# Reading an antibody interface on a lipoyl-binding domain

The binder, an antibody Fv, covers a patch of strands and loops where exposed phenylalanines lie near glutamines and charged side chains. The target is a lipoyl-binding domain-containing protein from Planctomycetota.

Target: MDGIVVVPKLGMGNIPIHLSLWLVPTGVVVMQGDRIAELVIGNVVVDLESPANGVLFQHFVDEDEQVQEGQKLAIVKVAP

Starting design: VH: QVQLQQSRAELARPGASVKMSCKASGYTFTGYSIQWVKQRPGQALEWIGYISPLDGSTKNNQKFKDKATLTADKSSSTAYMQLSSLTSDDSAVYYCARRGFGFKYWGQGTTLTVSS VL: DIVLTQSPAILSVTPGDSVSLSCRASQSVGLEFHWYQQRSHESPRLLITYASTLASGIPSRFSGNGSGTDFTLNINSVETEDFGMYFCQQVYEDPFTFGGGTKLEIK

The two are predicted to dock like this:
Amino acid sequence: MDGIVVVPKLGMGNIPIHLSLWLVPTGVVVMQGDRIAELVIGNVVVDLESPANGVLFQHFVDEDEQVQEGQKLAIVKVAP
Amino acid sequence: QVQLQQSRAELARPGASVKMSCKASGYTFTGYSIQWVKQRPGQALEWIGYISPLDGSTKNNQKFKDKATLTADKSSSTAYMQLSSLTSDDSAVYYCARRGFGFKYWGQGTTLTVSS
Amino acid sequence: DIVLTQSPAILSVTPGDSVSLSCRASQSVGLEFHWYQQRSHESPRLLITYASTLASGIPSRFSGNGSGTDFTLNINSVETEDFGMYFCQQVYEDPFTFGGGTKLEIK
Repeated sequence: MDGIVVVPKLGMGNIPIHLSLWLVPTGVVVMQGDRIAELVIGNVVVDLESPANGVLFQHFVDEDEQVQEGQKLAIVKVAP
Repeated sequence: QVQLQQSRAELARPGASVKMSCKASGYTFTGYSIQWVKQRPGQALEWIGYISPLDGSTKNNQKFKDKATLTADKSSSTAYMQLSSLTSDDSAVYYCARRGFGFKYWGQGTTLTVSS
Repeated sequence: DIVLTQSPAILSVTPGDSVSLSCRASQSVGLEFHWYQQRSHESPRLLITYASTLASGIPSRFSGNGSGTDFTLNINSVETEDFGMYFCQQVYEDPFTFGGGTKLEIK
């Protein structure tokens, strides 16, 4: 039921991925498809979207940290 | 600049309870869970559980479900762990840690000594 | 509970040696796996996340690899500050568990 936000498959091989910016603080209501973070791969900026409607409940990564495809970045908790 | 400052060492008798604290600074307290970890001298780390400060929800290792109670105070950015019904097996260093993906930031530890 | 078994328990080396530390999980944990260093009288220090991602501020002589059940921490050209305890951790399922540790000591 909870939406797990993960680093998507980006097809960029060995280029390091970083979480550059959180666009949404924890405690804020989000809808599926809302932009919640920015990832940087080389010179490319990719928007990360919420996979579900709910509350952005927790971050797992600080800004500027390196991440890998499939890695959890946040939890969106569906309201009861 | 992220810091977790834990409360001072505790000396307690068997059967007592203690409540230790973990004050967070340098980040948004409600954004990350606070984890608690036990380490007896010369031994491995044991995960006690965590608290999610946003809503106060907790999850405990079942081994500690009747031993440790986790709480948090958003207004002071402080997490607490109460240990009850103390025995000599509870003598250890207790750490709080902020979970990113791994446990990136750790407090300095609070030493608990339980002596009869 | 997922048991993490570290080997060897003690590894005696000379500075400049390259070493590998092993951690084996009792069931698959995918890549939900981390490595920590703990020097005497200090808090644990995160070295590697997600099996192979070097944590911020950690020297590149550290590296990690593996997936599922078998994981390795590599230290290329051990330096004197590297002596201490190394712990693995899984966060795949509750309860999160740590390995028993490998002590890296000077020969």

Numbering runs sequentially along each chain. Binder residues are labelled heavy or light, and all others belong to the target. Every structure and outcome here is computed, and none is an experimental measurement.

## Trial 1

Q: Heavy Tyr32 rests against His59 and Phe60 and hydrogen-bonds to Asp62 and the Val61 backbone, while heavy Gly100 grazes Phe60. What happens with arginine in place of Tyr32 and lysine in place of Gly100?

A: The calculation strongly disfavors the pair and finds no reliable pose. Losing the ring or crowding the glycine site could each be responsible.

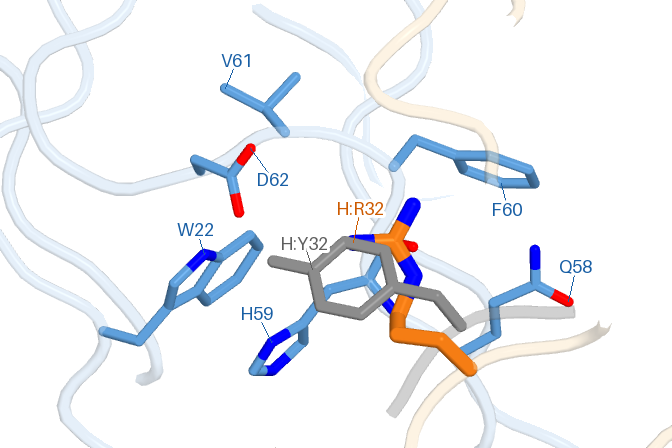
Arginine at heavy 32, overlaid on the earlier pose near His59, Phe60 and Asp62, with the old side chain gray, the new orange and target residues blue. These views use one predicted model apiece and draw its polar contacts as dashes; the discussion ignores those that don't recur across predictions.

## Trial 2

Q: Light Thr53 contacts Gln66 and hydrogen-bonds to Gln68. How does lysine in place of Thr53 fare?

A: It is disfavored, and its placement is uncertain. A long, charged chain probably cannot reproduce threonine's close-range hydrogen bond.

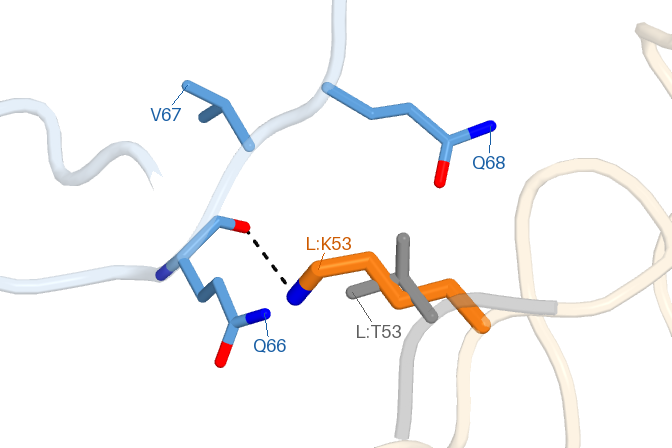
Lysine at light 53, with Gln66 and Gln68.

## Trial 3

Q: Heavy Ser57 skims Phe57 and Lys77. Light Tyr50 lies against Gln68 and Gln71 and hydrogen-bonds to the Gly70 backbone. What about isoleucine in place of Ser57 and asparagine in place of Tyr50?

A: Together they are heavily disfavored, with no dependable pose. Asparagine offers less surface to the glutamines, though isoleucine may also contribute.

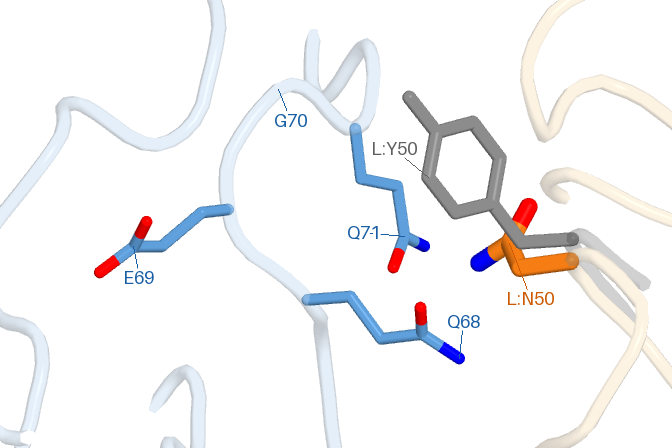
Asparagine at light 50, with Gln68, Gly70 and Gln71.

## Trial 4

Q: Heavy Asp55 touches Phe57 and forms a salt bridge with Lys77, while heavy Tyr105 brushes Asp62. What follows from leucine in place of both?

A: This variant is strongly disfavored and cannot be placed with confidence. Leucine cannot pair with Lys77, but the two changes are not separated.

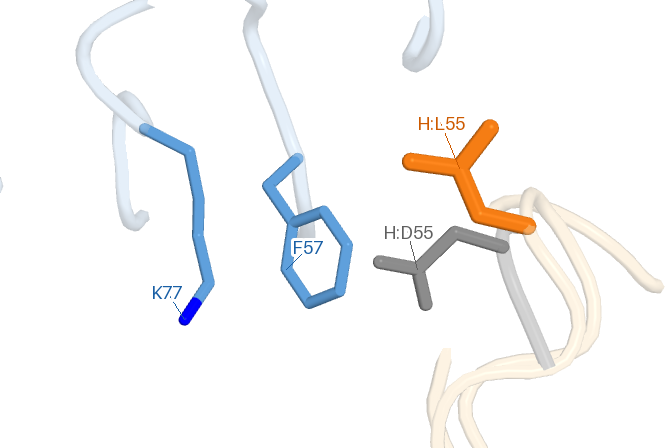
Leucine at heavy 55, with Phe57 and Lys77.

## Trial 5

Q: Heavy Thr30 lightly touches Thr26 and Phe57, and heavy Tyr32 spans His59 to Asp62. What do isoleucine in place of Thr30 and lysine in place of Tyr32 do?

A: The calculation disfavors them by a wide margin, leaving the pose unresolved. As in trial 1, a positive charge near Asp62 may be a poor trade for the ring, though another change again clouds the inference.

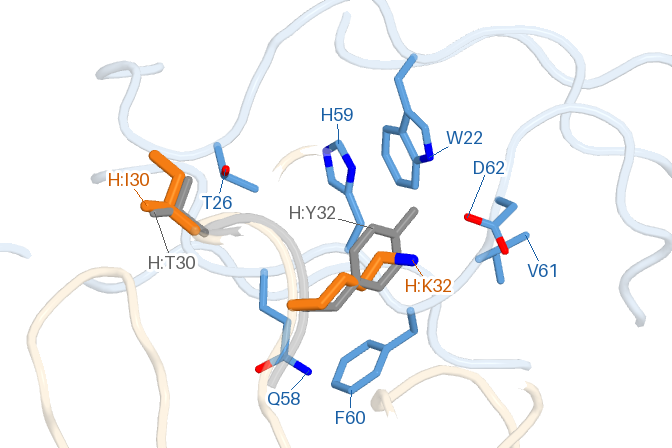
Lysine at heavy 32 and isoleucine at heavy 30, overlaid on the earlier pose near Thr26, His59 and Asp62.

## Trial 6

Q: Heavy Ser52 sits against Phe57. How does arginine in place of Ser52 compare?

A: It is sharply disfavored, and no trustworthy pose emerges. Arginine can stack on aromatic rings, but this site probably lacks room for it.

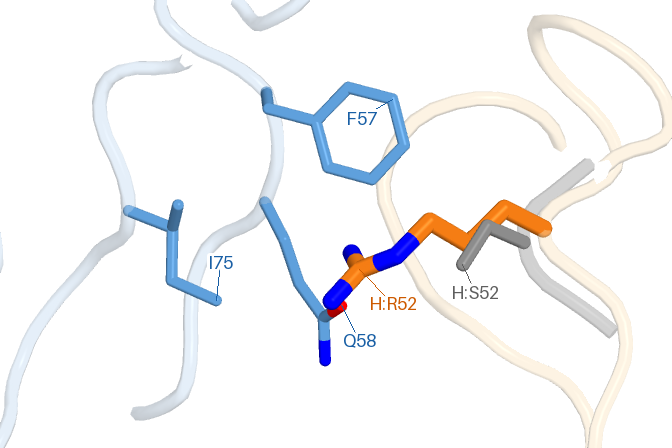
Arginine at heavy 52, overlaid on the earlier pose near Phe57 and Gln58.

## Trial 7

Q: Heavy Gly31 hydrogen-bonds to His59, backbone to backbone, and the light Tyr50 hydroxyl reaches Gly70. What comes of glutamate in place of Gly31 and phenylalanine in place of Tyr50?

A: The calculation favors the pair, which becomes the current lead. Heavy Glu31 keeps the backbone bond and meets Thr26, as do heavy Thr30 and Leu54. Light Phe50 gives up the Gly70 hydrogen bond but lies against Gln68, Gly70 and Gln71. Heavy Phe101 loses touch with Lys72. The broader grip on Thr26 may explain the gain.

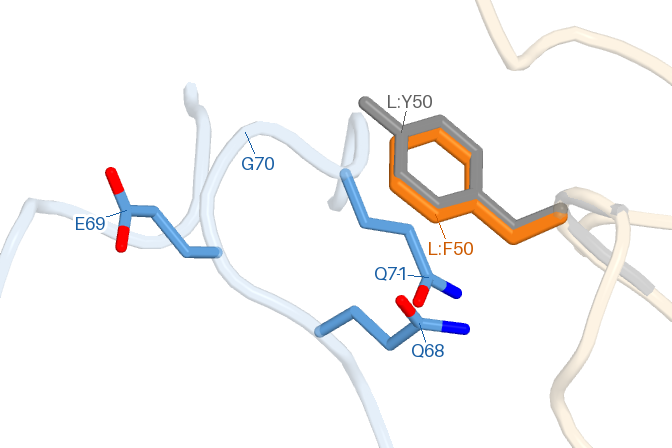
Phenylalanine at light 50, with Gln68, Gly70 and Gln71.

## Trial 8

Q: Light Thr49, a framework residue, just reaches Gln68. What is the effect of tyrosine in place of Thr49?

A: The calculation is about indifferent, so the current lead stands. Tyrosine hydrogen-bonds to the Gln66 backbone, heavy Glu31 adds a bond to His59, and heavy Phe101 regains Lys72. Extra contacts evidently do not guarantee improvement.

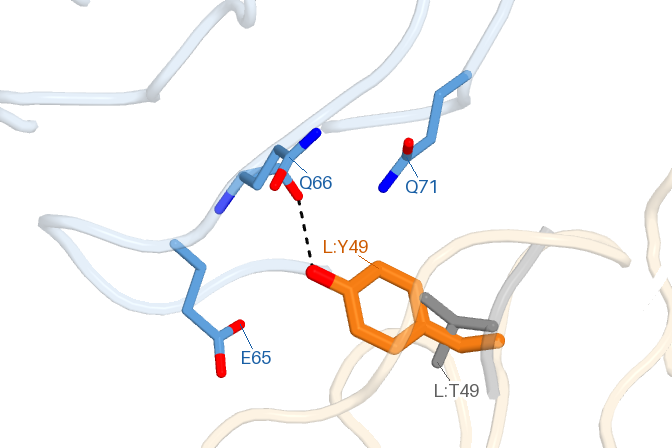
Tyrosine at light 49, with Glu65, Gln66 and Gln71.

## Trial 9

Q: Heavy Gly100 grazes Phe60. Heavy Phe101 shares a backbone hydrogen bond with Phe60 and leans on Gln71. What about lysine in place of Gly100 and asparagine in place of Phe101?

A: The pair is strongly disfavored. Lysine forms salt bridges with Asp62 and Glu65, while asparagine keeps the backbone bond and hydrogen-bonds to Gln71. However, heavy Lys104 loses its bridge to Glu65, so the new lysine may be displacing an existing partner.

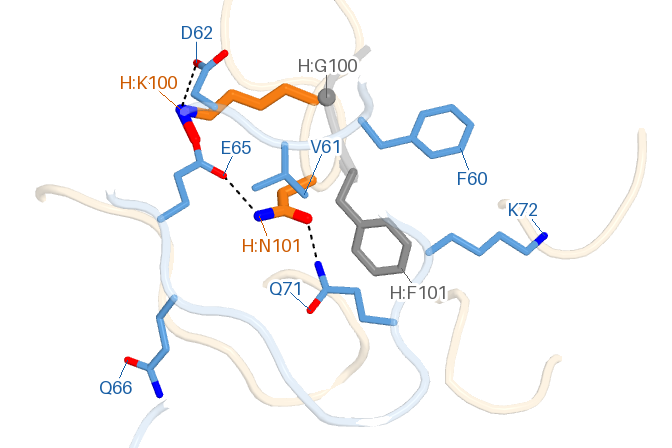
Lysine at heavy 100 and asparagine at heavy 101, with Phe60, Asp62, Glu65 and Gln71.

## Trial 10

Q: Heavy Glu31 meets Thr26 and His59, and heavy Gly100 lies beside Phe60. How do leucine in place of Glu31 and isoleucine in place of Gly100 fare?

A: They are greatly disfavored, with no reliable pose. The loop may need glycine's small size or flexibility, although losing glutamate could also matter.

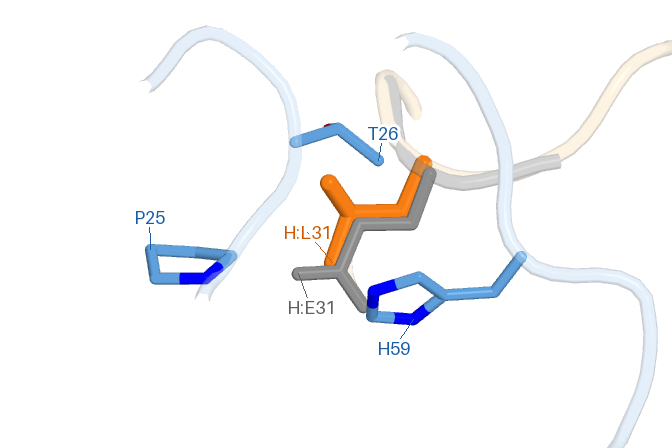
Leucine at heavy 31, overlaid on the earlier pose near Pro25, Thr26 and His59.

## Trial 11

Q: Heavy Tyr32 contacts His59, Phe60, Val61 and Asp62. What happens with valine in place of Tyr32?

A: The calculation disfavors it. Valine only brushes Gln58 and His59, and the hydrogen bonds vanish. This single change suggests that tyrosine's reach and hydroxyl matter here.

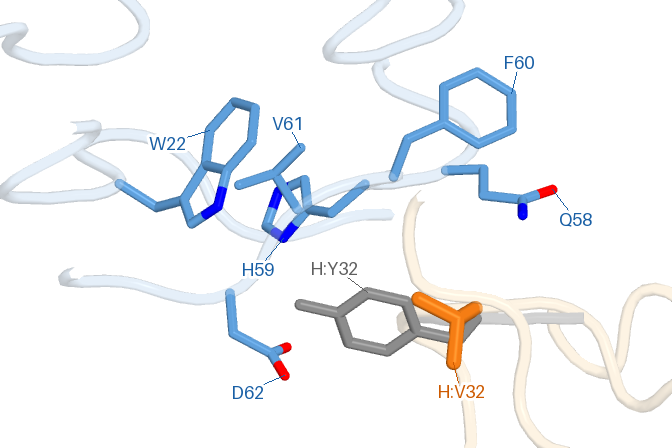
Valine at heavy 32, with Gln58, His59, Val61 and Asp62.

## Trial 12

Q: Heavy Ser33 hydrogen-bonds to Gln58, and heavy Ser52 abuts Phe57. What results from methionine in place of Ser33 and lysine in place of Ser52?

A: The combination is heavily disfavored, and its pose is uncertain. Crowding would fit trial 6, but methionine also removes a hydrogen-bonding hydroxyl.

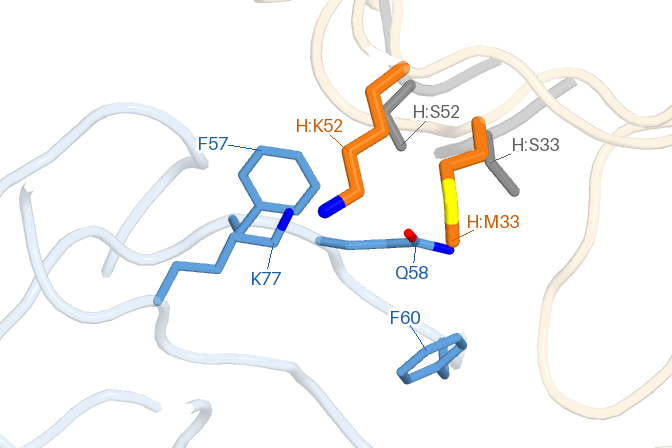
Methionine at heavy 33 and lysine at heavy 52, overlaid on the earlier pose near Phe57 and Gln58.

## Trial 13

Q: Light Phe50 covers Gln68, Gly70 and Gln71. What does tyrosine in place of Phe50 do?

A: It is neither favored nor disfavored, and phenylalanine stays. The Gly70 hydrogen bond returns, apparently adding little. Since either ring serves, the gain in trial 7 probably comes from heavy Glu31.

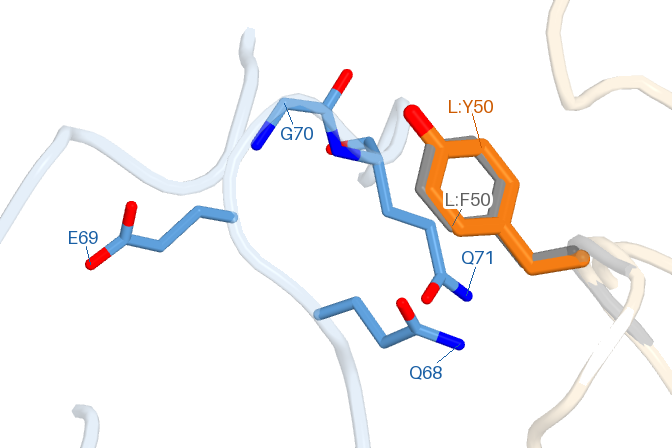
Tyrosine at light 50, with Gln68, Gly70 and Gln71.

## Trial 14

Q: Light Leu31 has no lasting target contact, and light Thr49 skims Gln68. What about lysine in place of Leu31 and tyrosine in place of Thr49?

A: Favored by the calculation, this pair becomes the current lead. Tyrosine bonds to the Gln66 backbone, lysine grazes Gln68, and heavy Phe101 again touches Lys72. Tyrosine alone is neutral, so lysine seems to matter, alone or in combination. Its faint contact does not explain why, though its charge may suit this acidic target.

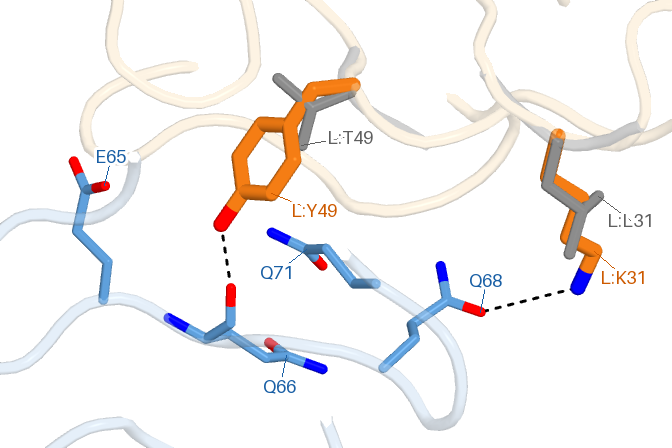
Lysine at light 31 and tyrosine at light 49, with Gln66 and Gln68.

## Trial 15

Q: Heavy Gly100 borders Phe60, while heavy Phe101 bonds to the Phe60 backbone and rests on Gln71 and Lys72. How do glutamate in place of Gly100 and leucine in place of Phe101 compare?

A: The calculation strongly disfavors them and settles on no dependable pose. Glutamate could be repelled by Asp62 and Glu65, but positive and nonpolar replacements also fare badly, always alongside another change. Losing glycine is the common thread.

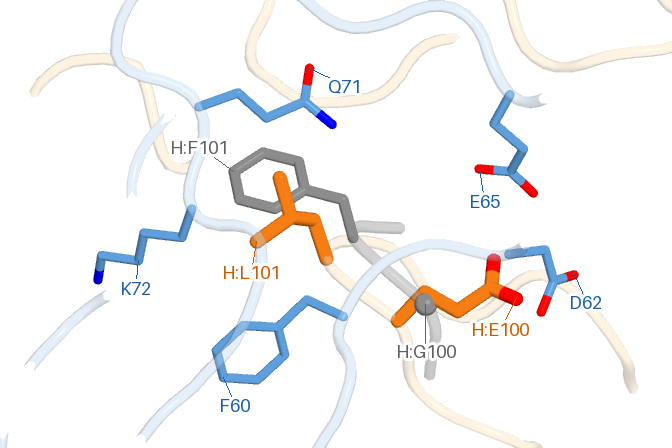
Glutamate at heavy 100 and leucine at heavy 101, with Phe60, Asp62, Glu65 and Gln71.

## Trial 16

Q: Heavy Phe101 holds Phe60 by its backbone and meets Gln71 and Lys72 with its side chain. What happens with alanine in place of Phe101?

A: The change is favored and carried forward. The backbone bond survives, while the Gln71 and Lys72 contacts disappear. Contacts alone do not explain the gain, but the ring may fit awkwardly between these polar neighbors. Its dispensability casts further suspicion on the heavy Gly100 changes in trials 9 and 15.

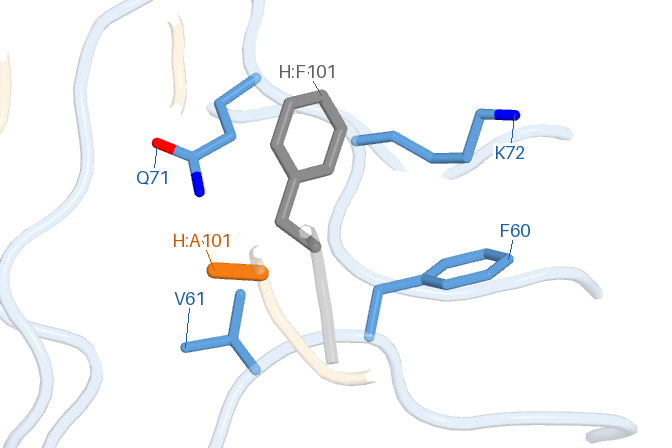
Alanine at heavy 101, with Phe60, Gln71 and Lys72.

## What this target wants

The best design carries heavy Glu31 and Ala101 with light Lys31, Tyr49 and Phe50. The calculation favors it greatly over the start and models its interface with confidence.

Final design: VH: QVQLQQSRAELARPGASVKMSCKASGYTFTEYSIQWVKQRPGQALEWIGYISPLDGSTKNNQKFKDKATLTADKSSSTAYMQLSSLTSDDSAVYYCARRGAGFKYWGQGTTLTVSS VL: DIVLTQSPAILSVTPGDSVSLSCRASQSVGKEFHWYQQRSHESPRLLIYFASTLASGIPSRFSGNGSGTDFTLNINSVETEDFGMYFCQQVYEDPFTFGGGTKLEIK

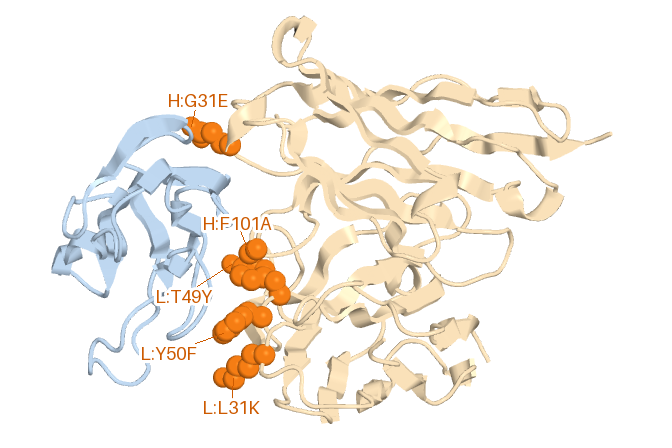
The final complex, with the target pale blue, the binder pale orange and side chains that differ from the start as orange spheres.

The predictions favor backbone hydrogen bonds to His59 and Phe60, made by heavy Glu31 and a small residue at heavy 101. Between them, heavy Tyr32 reaches Val61. Small heavy Ser33 and Ser52 meet Gln58 and Phe57, with heavy Leu54 and Asp55 also covering Phe57. Heavy Arg98 and Lys104 supply positive partners for Asp62 and Glu65.

On the light chain, the predictions favor an aromatic ring at 50, short hydroxyl side chains at 52 and 53 for Gln68, and Lys31 together with Tyr49.

They argue against replacing heavy Tyr32, putting long positive side chains at heavy 52 or light 53 and, less certainly, adding any side chain at heavy Gly100.